Researcher: The binder covers a largely strand-built surface of an endospore appendages core domain-containing protein from Bacillales. It is a minibinder of 81 residues.

Target: MKKCRKKNWHDDDSCSHKKKKKDKGLELIKDCICVEWTVPNGETQTVFQTANFDPFFASGFVSFDCGSPDFVRVRFFLGNDLVGEVVRVFEDSSVAFTLTEFDRITVESPSFTGTPDPDCPTASEGEICITARFPVNRND

Starting binder: GEVVEEATFKIRDRDDDVVTVRIEKDADGTHTVTVTPSNPDYKVMVFYSDDANGYKVRVFVIDEYGRRLEPVEISRRRRRR

Here is the predicted structure of the unmutated complex.
């Protein structure tokens, strides 16, 4: 431990790296979860939400893998406030995101009146992957 | 909203820790899922999916030290629809 030192001659100065004393006890956690979502045609559903996080920073992607509509609409919320703009995800595609301070993601599967998809006739399906970053207190 | 389901689930390998999952149907037909851990310092990520045959709720719980606990999964078939 030491010093961190050693022979490392950091150009930008390594000193800022050493020290982390104990006091804060904060640790930044990075947690990645991927799950599948399904939303019936003509509906909007909350596919992801959190409780007891503050603050919350996340990156990830939403994919639209199977369904009758050409695209689904993805929205991010903090409480009742829309964060950013509505994102369209076309079938067989995915959209990456990097956002701060949201607690809810909804997916809208548009109504569809054409020839239904043979594999996913009544609902759109996809995947959502979220890498969340948040601090926690460690009692050490 | 009208409560469609409310149930309490034990978190495995933890003493008396539970999560209570409450699903409500709002006036516009949207389902709202509320998950309350018995330990208020636990953090929760909830994933909800719904299709013509039913719904699934997956709850990921993170303890106060940032450790991911065993997830809780709930599946229900929709009948007479």
């Amino acid at each position: 431990m030491k010093k961190c030192r050693k022979k490392n001659w950091h150009d930008d100065d390594s000193c800022s790296h050493k020290k982390k004393k104990k006091d804060k006890g904060l640790e930044l956690i990075k947690d990645c979860i991927c799950v599948e979502w399904t939303v019936p045609n003509g509906e909007t559903q909350t596919v992801f939400q959190t409780a007891n996080f503050d603050p919350f920073f996340a990156s990830g992607f939403v994919s639209f893998d199977c369904g009758s509509p050409d695209f689904v609409r993805v929205r991010f919320f903090l409480g009742n406030d829309l964060v950013g703009e509505v994102v369209r995800v076309f079938e067989d595609s995915s959209v990456a995101f990097t956002l701060t301070e949201f607690d809810r993601i909804t997916v809208e599967s548009p109504s569809f009146t054409g020839t239904p998809d043979p594999d996913c006739p009544t609902a759109s399906e996809g995947e959502i992957c979220i890498t969340a970053r948040f601090p926690v207190n460690r009692n050490d | 909203g009208e409560v469609v389901e409310e149930a309490t689930f034990k978190i495995r390998d933890r003493d008396d820790d539970v999560v209570t999952v409450r699903i409500e149907k709002d006036a516009d037909g949207t389902h709202t899922v509320t998950v309350t851990p018995s330990n208020p310092d636990y953090k929760v990520m909830v994933f909800y999916s719904d299709d013509a045959n039913g719904y699934k709720v997956r709850v990921f719980v993170i303890d106060e030290y940032g450790r991911r606990l065993e997830p809780v999964e709930i599946s229900r078939r929709r009948r007479r629809r």

How do they meet?

Modeller: The binder's fourth strand pairs with the target's backbone at Val47, Gln49 and Ala51, and its side chains rest on target Ile33, Val35, Phe48 and Phe53. Every structure and binding effect here is computed, and none is measured.

Researcher: With that as the reference, what about changing binder valine 44 to isoleucine, phenylalanine 47 to tyrosine, serine 49 to asparagine and tyrosine 65 to glutamine?

Modeller: Predicted binding is much weaker. Binder Tyr47 keeps the old contacts but brings a hydroxyl to a hydrophobic patch, which may be costly. Binder Asn49 hydrogen-bonds to target Thr38 but loses packing on Trp37.

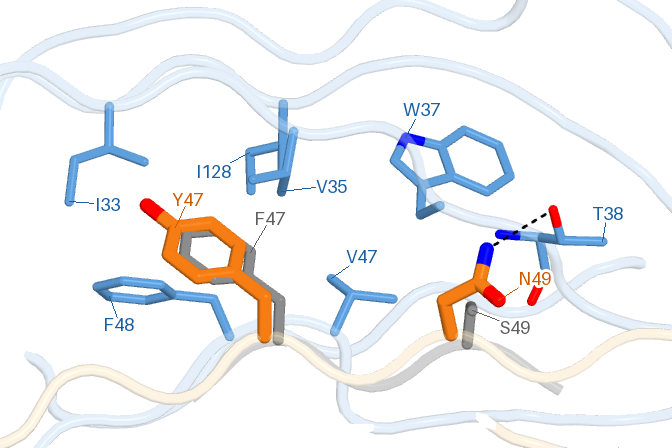
Phenylalanine 47 to tyrosine and serine 49 to asparagine near target Ile33, Trp37, Thr38 and Phe48, with old side chains gray, new ones orange and target residues blue. Only one of the repeated predictions is pictured each time, with dashes for its possible hydrogen bonds; the text counts only contacts that most of the models share.

Researcher: And lysine 25 to arginine, histidine 31 to threonine, valine 35 to isoleucine and phenylalanine 60 to arginine?

Modeller: This variant is predicted to be strongly beneficial and becomes the reference. Three previously marginal binder positions engage: Arg25 forms a salt bridge with target Glu43, Thr31 hydrogen-bonds to target Thr44 and Thr46, and the larger Ile35 packs against target Gln49, Thr50 and Ala51. Binder Arg60 still touches target Ile33 and adds a salt bridge to Asp31. Any of these may contribute.

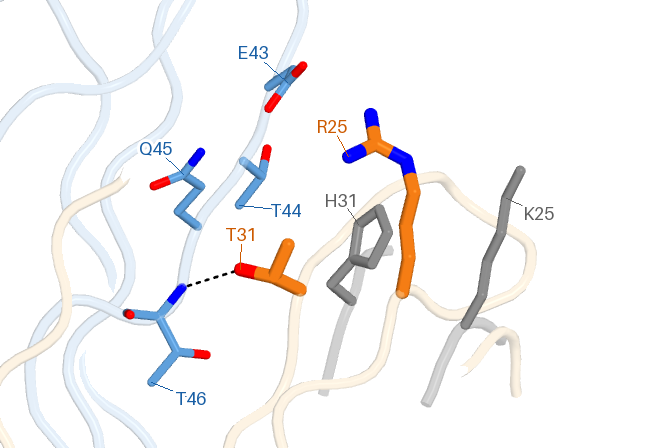
Histidine 31 to threonine and lysine 25 to arginine beside target Glu43 through Thr46.

Researcher: Isoleucine 35 to glutamine, serine 49 to threonine, arginine 60 to asparagine and glycine 66 to tryptophan?

Modeller: Binding is predicted to weaken greatly. Binder Asn60 loses the bridge to target Asp31, and polar Gln35 gives up target Thr50. New packing by binder Trp66 around target Pro135 apparently cannot compensate.

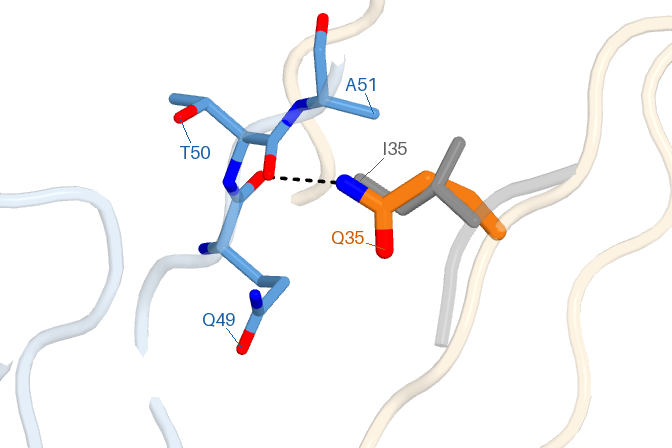
Isoleucine 35 to glutamine beside target Gln49, Thr50 and Ala51.

Researcher: What of threonine 32 to isoleucine, tyrosine 48 to aspartate and aspartate 51 to glutamate?

Modeller: They are predicted to be deleterious, though the contacts hardly explain it. Binder Asp48 still pairs with target Val47, but aspartate generally suits strands poorly.

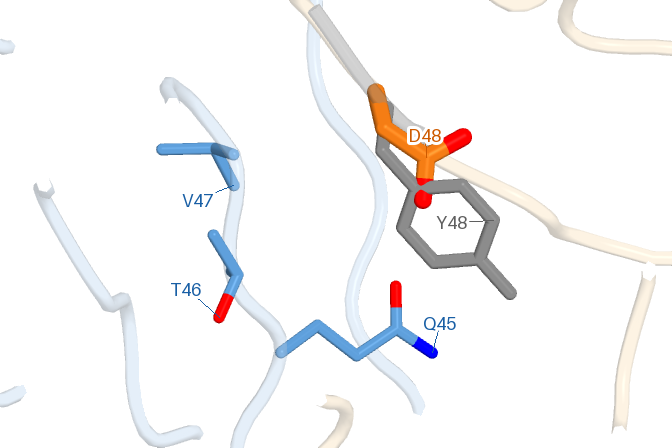
Tyrosine 48 to aspartate beside target Gln45, Thr46 and Val47.

Researcher: Tyrosine 42 to tryptophan, phenylalanine 47 to leucine and glutamate 64 to aspartate?

Modeller: Predicted binding is weaker. Binder Leu47 no longer reaches target Ile130, so it may underfill the patch. Binder Trp42 retains the backbone bond to target Asn52.

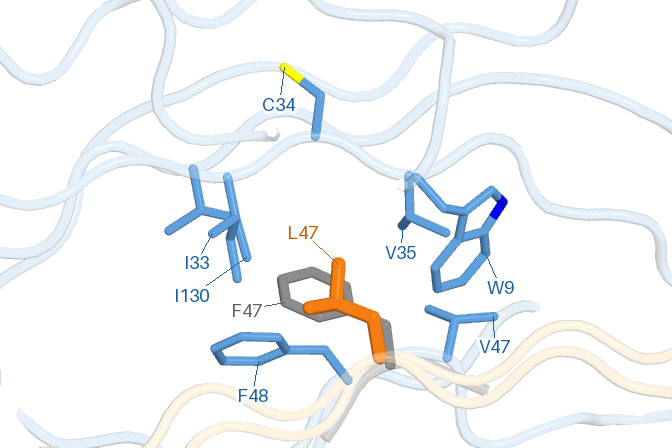
Phenylalanine 47 to leucine among target Ile33, Val35, Phe48 and Ile130.

Researcher: Suppose we change lysine 43 to tyrosine, tyrosine 48 to aspartate and arginine 68 to leucine.

Modeller: That is predicted to be strongly deleterious. Binder Tyr43 adds packing on target Asn52 and Val136, but uncharged Leu68 loses the bridge to target Asp31. Binder Asp48 may again strain the strand.

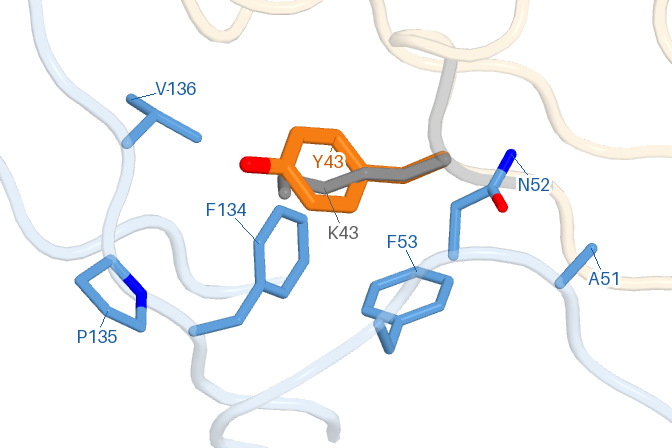
Lysine 43 to tyrosine near target Asn52, Phe53, Phe134 and Val136.

Researcher: Valine 4 to isoleucine, arginine 58 to phenylalanine and glutamate 64 to lysine?

Modeller: Predicted binding is stronger, and this variant becomes the reference. Binder Arg58 packed on target Val35, whereas Phe58 also covers Ile33, plausibly a better match for that nonpolar surface. Binder Met45 and Phe47 gain hydrophobic contacts too. Binder Lys64 only grazes the target, and Ile4 makes no stable contact.

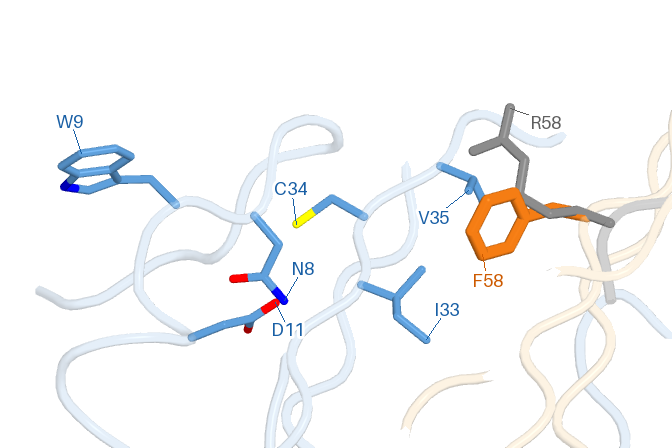
Arginine 58 to phenylalanine beside target Ile33 and Val35.

Researcher: How about threonine 30 to tyrosine, serine 49 to valine and tyrosine 65 to phenylalanine?

Modeller: The prediction is much weaker binding. Binder Val49 has no hydroxyl, and the bond to target Thr38's backbone disappears. Binder Phe65 loses its backbone bond to target Arg138 and its packing on Asp140. These polar contacts may matter.

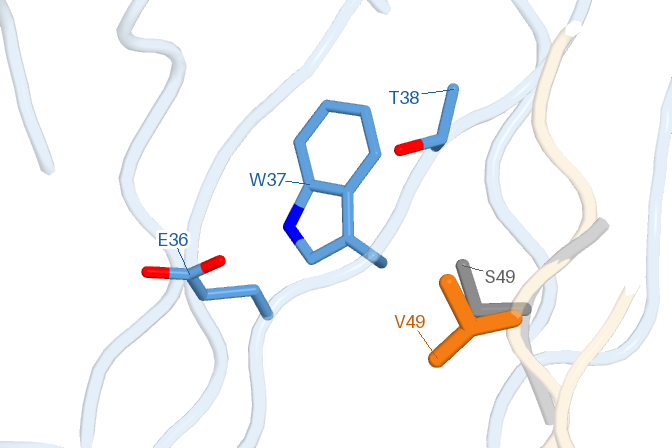
Serine 49 to valine beside target Glu36, Trp37 and Thr38.

Researcher: Threonine 30 to arginine, threonine 31 to leucine, isoleucine 62 to phenylalanine and lysine 64 to proline?

Modeller: Together they are predicted to be highly deleterious. Binder Leu31 loses the hydrogen bonds to target Thr44 and Thr46, probably loosening the third strand's hold. Binder Phe62 gains contact with target Asp31 and Phe53, apparently too little in return.

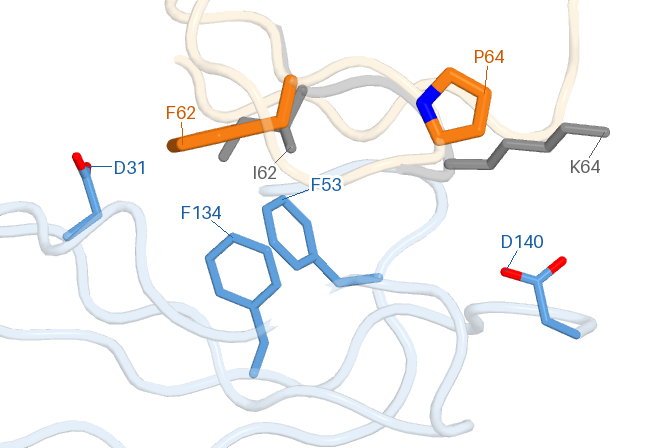
Isoleucine 62 to phenylalanine and lysine 64 to proline near target Asp31, Phe53, Phe134 and Asp140.

Researcher: Valine 33 to glycine, isoleucine 35 to tyrosine and phenylalanine 47 to tryptophan?

Modeller: Predicted binding is far weaker. Binder Gly33 has no side chain to pack on target Thr46 and Gln49. Binder Trp47, although larger, loses target Ile128 and Ile130, suggesting that shape counts more than bulk.

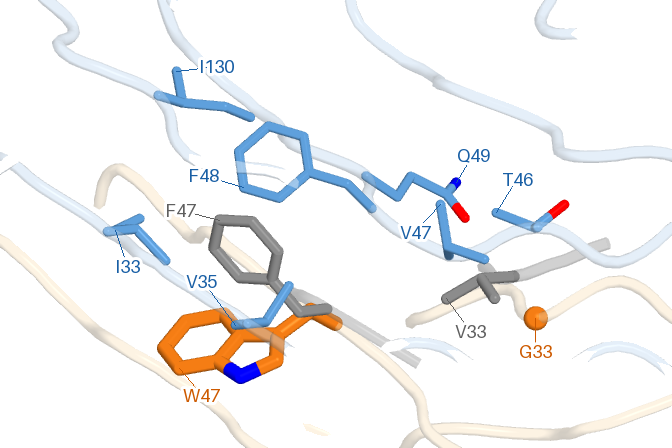
Phenylalanine 47 to tryptophan and valine 33 to glycine near target Ile33, Thr46, Gln49 and Ile130.

Researcher: And threonine 30 to isoleucine, methionine 45 to phenylalanine and valine 46 to leucine?

Modeller: This variant is predicted to be strongly deleterious. Binder Phe45 adds target Thr50 and Phe134 to its neighbours, yet binder Thr31 loses backbone pairing with target Thr46, and Phe58 leaves target Val35. The rigid ring may disturb a fit that flexible methionine allows.

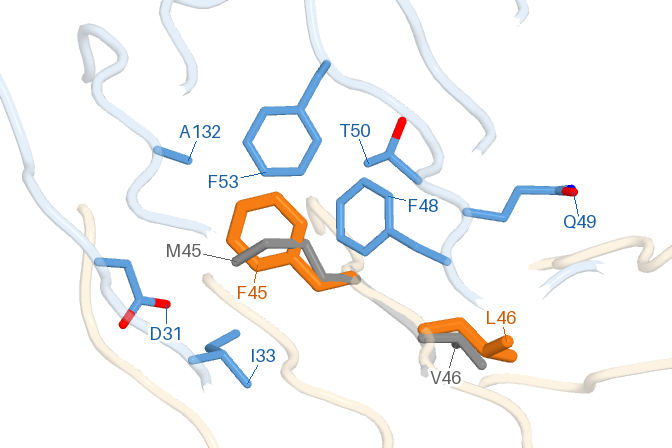
Methionine 45 to phenylalanine and valine 46 to leucine near target Ile33, Phe48, Gln49 and Phe53.

Researcher: Proline 37 to leucine, tyrosine 42 to serine, lysine 43 to asparagine and valine 44 to tyrosine?

Modeller: Predicted binding is much weaker. No reliable placement emerges, so the new contacts are unknown. In the reference, binder residues 42 to 44 hold target Ala51, Asn52, Phe53 and Phe134.

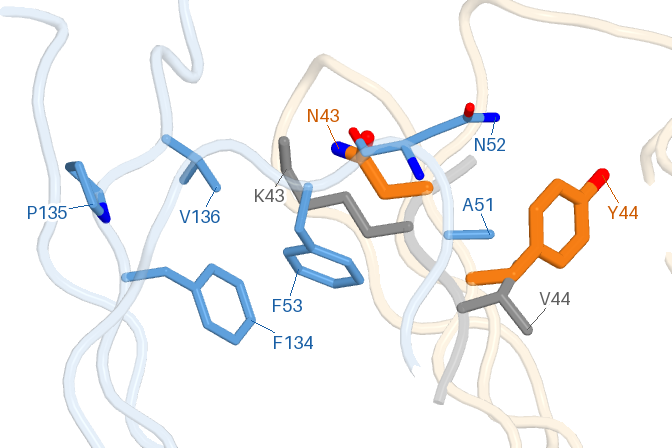
Lysine 43 to asparagine and valine 44 to tyrosine with target Ala51, Asn52, Phe53 and Phe134.

Researcher: Tyrosine 42 to alanine, arginine 60 to glutamate and arginine 68 to proline?

Modeller: A strongly deleterious effect is predicted. Both bridges to target Asp31 vanish, as does the one to Asp11. Binder Glu60 puts negative charge beside target Asp31, probably repelling it.

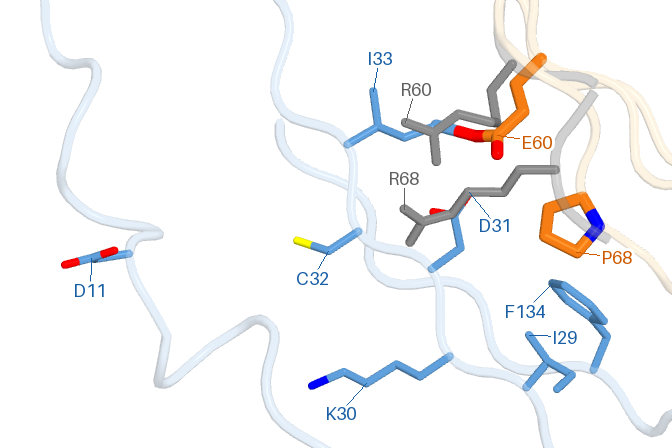
Arginine 60 to glutamate and arginine 68 to proline near target Asp11, Asp31 and Ile33.

Researcher: What about threonine 30 to tyrosine, arginine 60 to methionine, isoleucine 62 to lysine and tyrosine 65 to arginine?

Modeller: Binding is predicted to be far weaker. Binder Met60 loses the bridge to target Asp31, although Lys62 supplies another and Arg65 pairs with target Asp140. Packing on target Val35 and Ala132 declines, so new charge pairs may not repay a poorer fit.

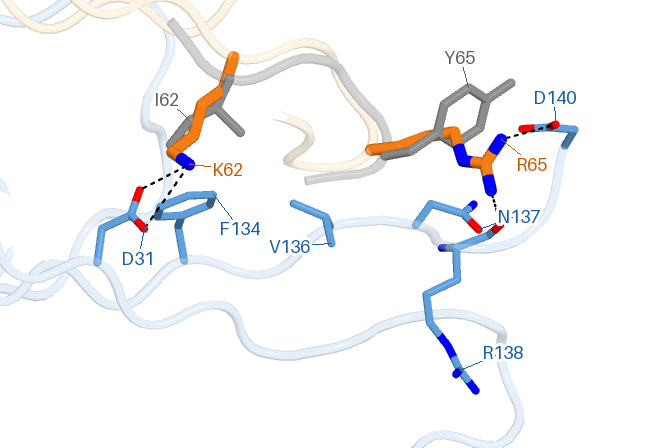
Tyrosine 65 to arginine and isoleucine 62 to lysine near target Asp31, Phe134, Arg138 and Asp140.

Researcher: Tyrosine 48 to arginine, isoleucine 62 to threonine and arginine 68 to glutamate?

Modeller: They are predicted to be highly deleterious, and the binder's position is too uncertain to read contacts. Reversing the charge that paired with target Asp11 and Asp31 is one plausible cause.

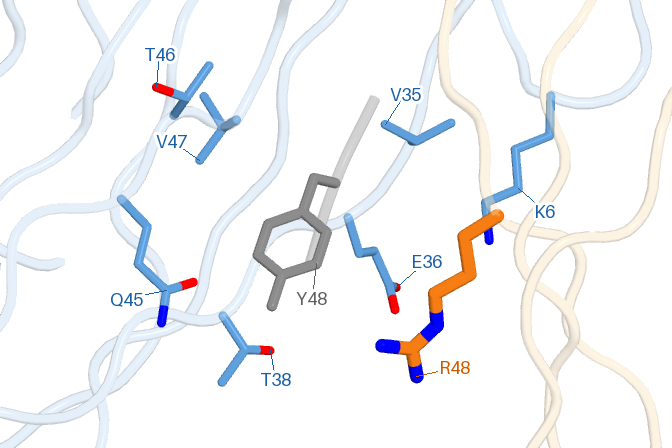
Tyrosine 48 to arginine, with the variant overlaid on the reference pose, near target Gln45, Thr46 and Val47.

Researcher: Threonine 32 to serine, valine 46 to asparagine and glycine 66 to isoleucine?

Modeller: Much weaker binding is predicted. Binder Ser32 gains a hydrogen bond to target Thr46, and Ile66 packs on target Ile29, Val136 and Arg138. However, binder Thr31 and Val33 lose packing. Asn46 keeps its backbone pairing but may support the binder's strand less well than valine.

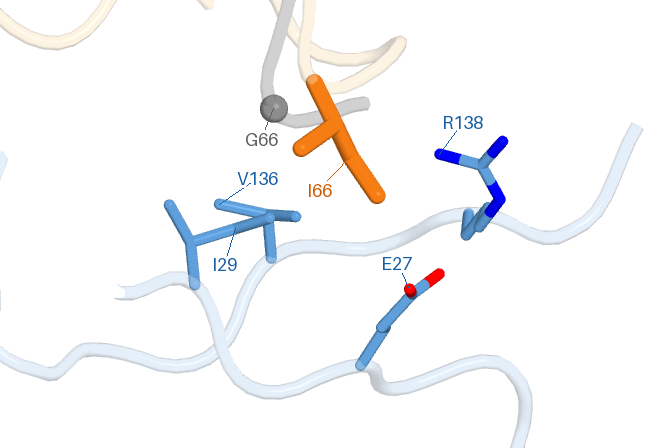
Glycine 66 to isoleucine near target Ile29, Val136 and Arg138.

Researcher: Isoleucine 35 to proline, methionine 45 to leucine, tyrosine 65 to alanine and arginine 68 to glutamate?

Modeller: Predicted binding is far weaker. The binder shifts, its Leu45 keeps only target Phe48 and Phe53, and its Glu68 faces the like charge of target Asp31. Proline may also distort the third strand.

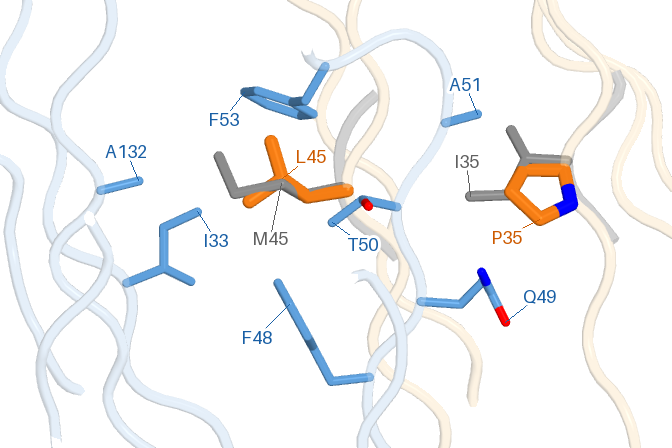
Methionine 45 to leucine and isoleucine 35 to proline near target Ile33, Phe48, Thr50 and Phe53.

Researcher: Which design comes out best overall?

Modeller: The one with binder Ile4, Arg25, Thr31, Ile35, Phe58, Arg60 and Lys64. Its predicted binding is much stronger than the start's, and its interface is modelled with confidence.

Final binder: GEVIEEATFKIRDRDDDVVTVRIERDADGTTTVTITPSNPDYKVMVFYSDDANGYKVFVRVIDKYGRRLEPVEISRRRRRR

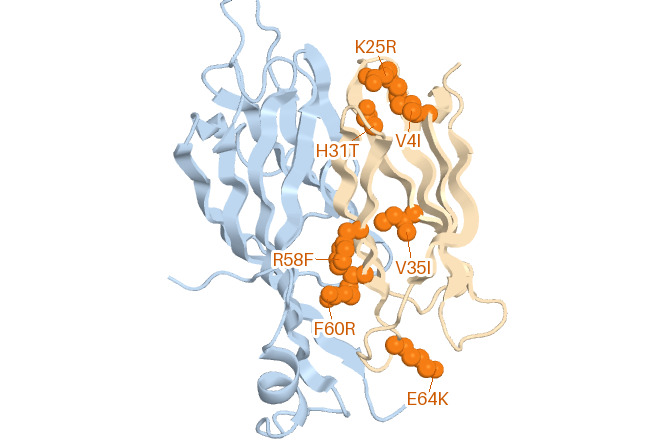
The final complex, with the target pale blue, the binder pale orange and side chains that differ from the start as orange spheres.

Researcher: So what does this target want?

Modeller: Changes came in groups, so individual preferences are inferred. The predictions favor two binder strands along the target's Thr44 to Ala51 stretch: Val44, Val46 and Tyr48 pair with its backbone, while Thr31 hydrogen-bonds and Val33 and Ile35 pack.

The target's hydrophobic face, around Ile33, Val35, Phe48 and Phe53, suits flexible Met45 and aromatic Phe47 and Phe58 on the binder, with Ile62 on target Phe134. Its acidic residues suit binder arginines: Arg25 for Glu43, Arg60 for Asp31, and Arg68 for Asp11 and Asp31. Binder Ser49 and Tyr65 add hydrogen bonds at the margins.

The predictions argue against negative charge near target Asp31, poor strand formers in the pairing strands, resizing binder Met45 or Phe47, and adding contacts at the expense of the existing fit.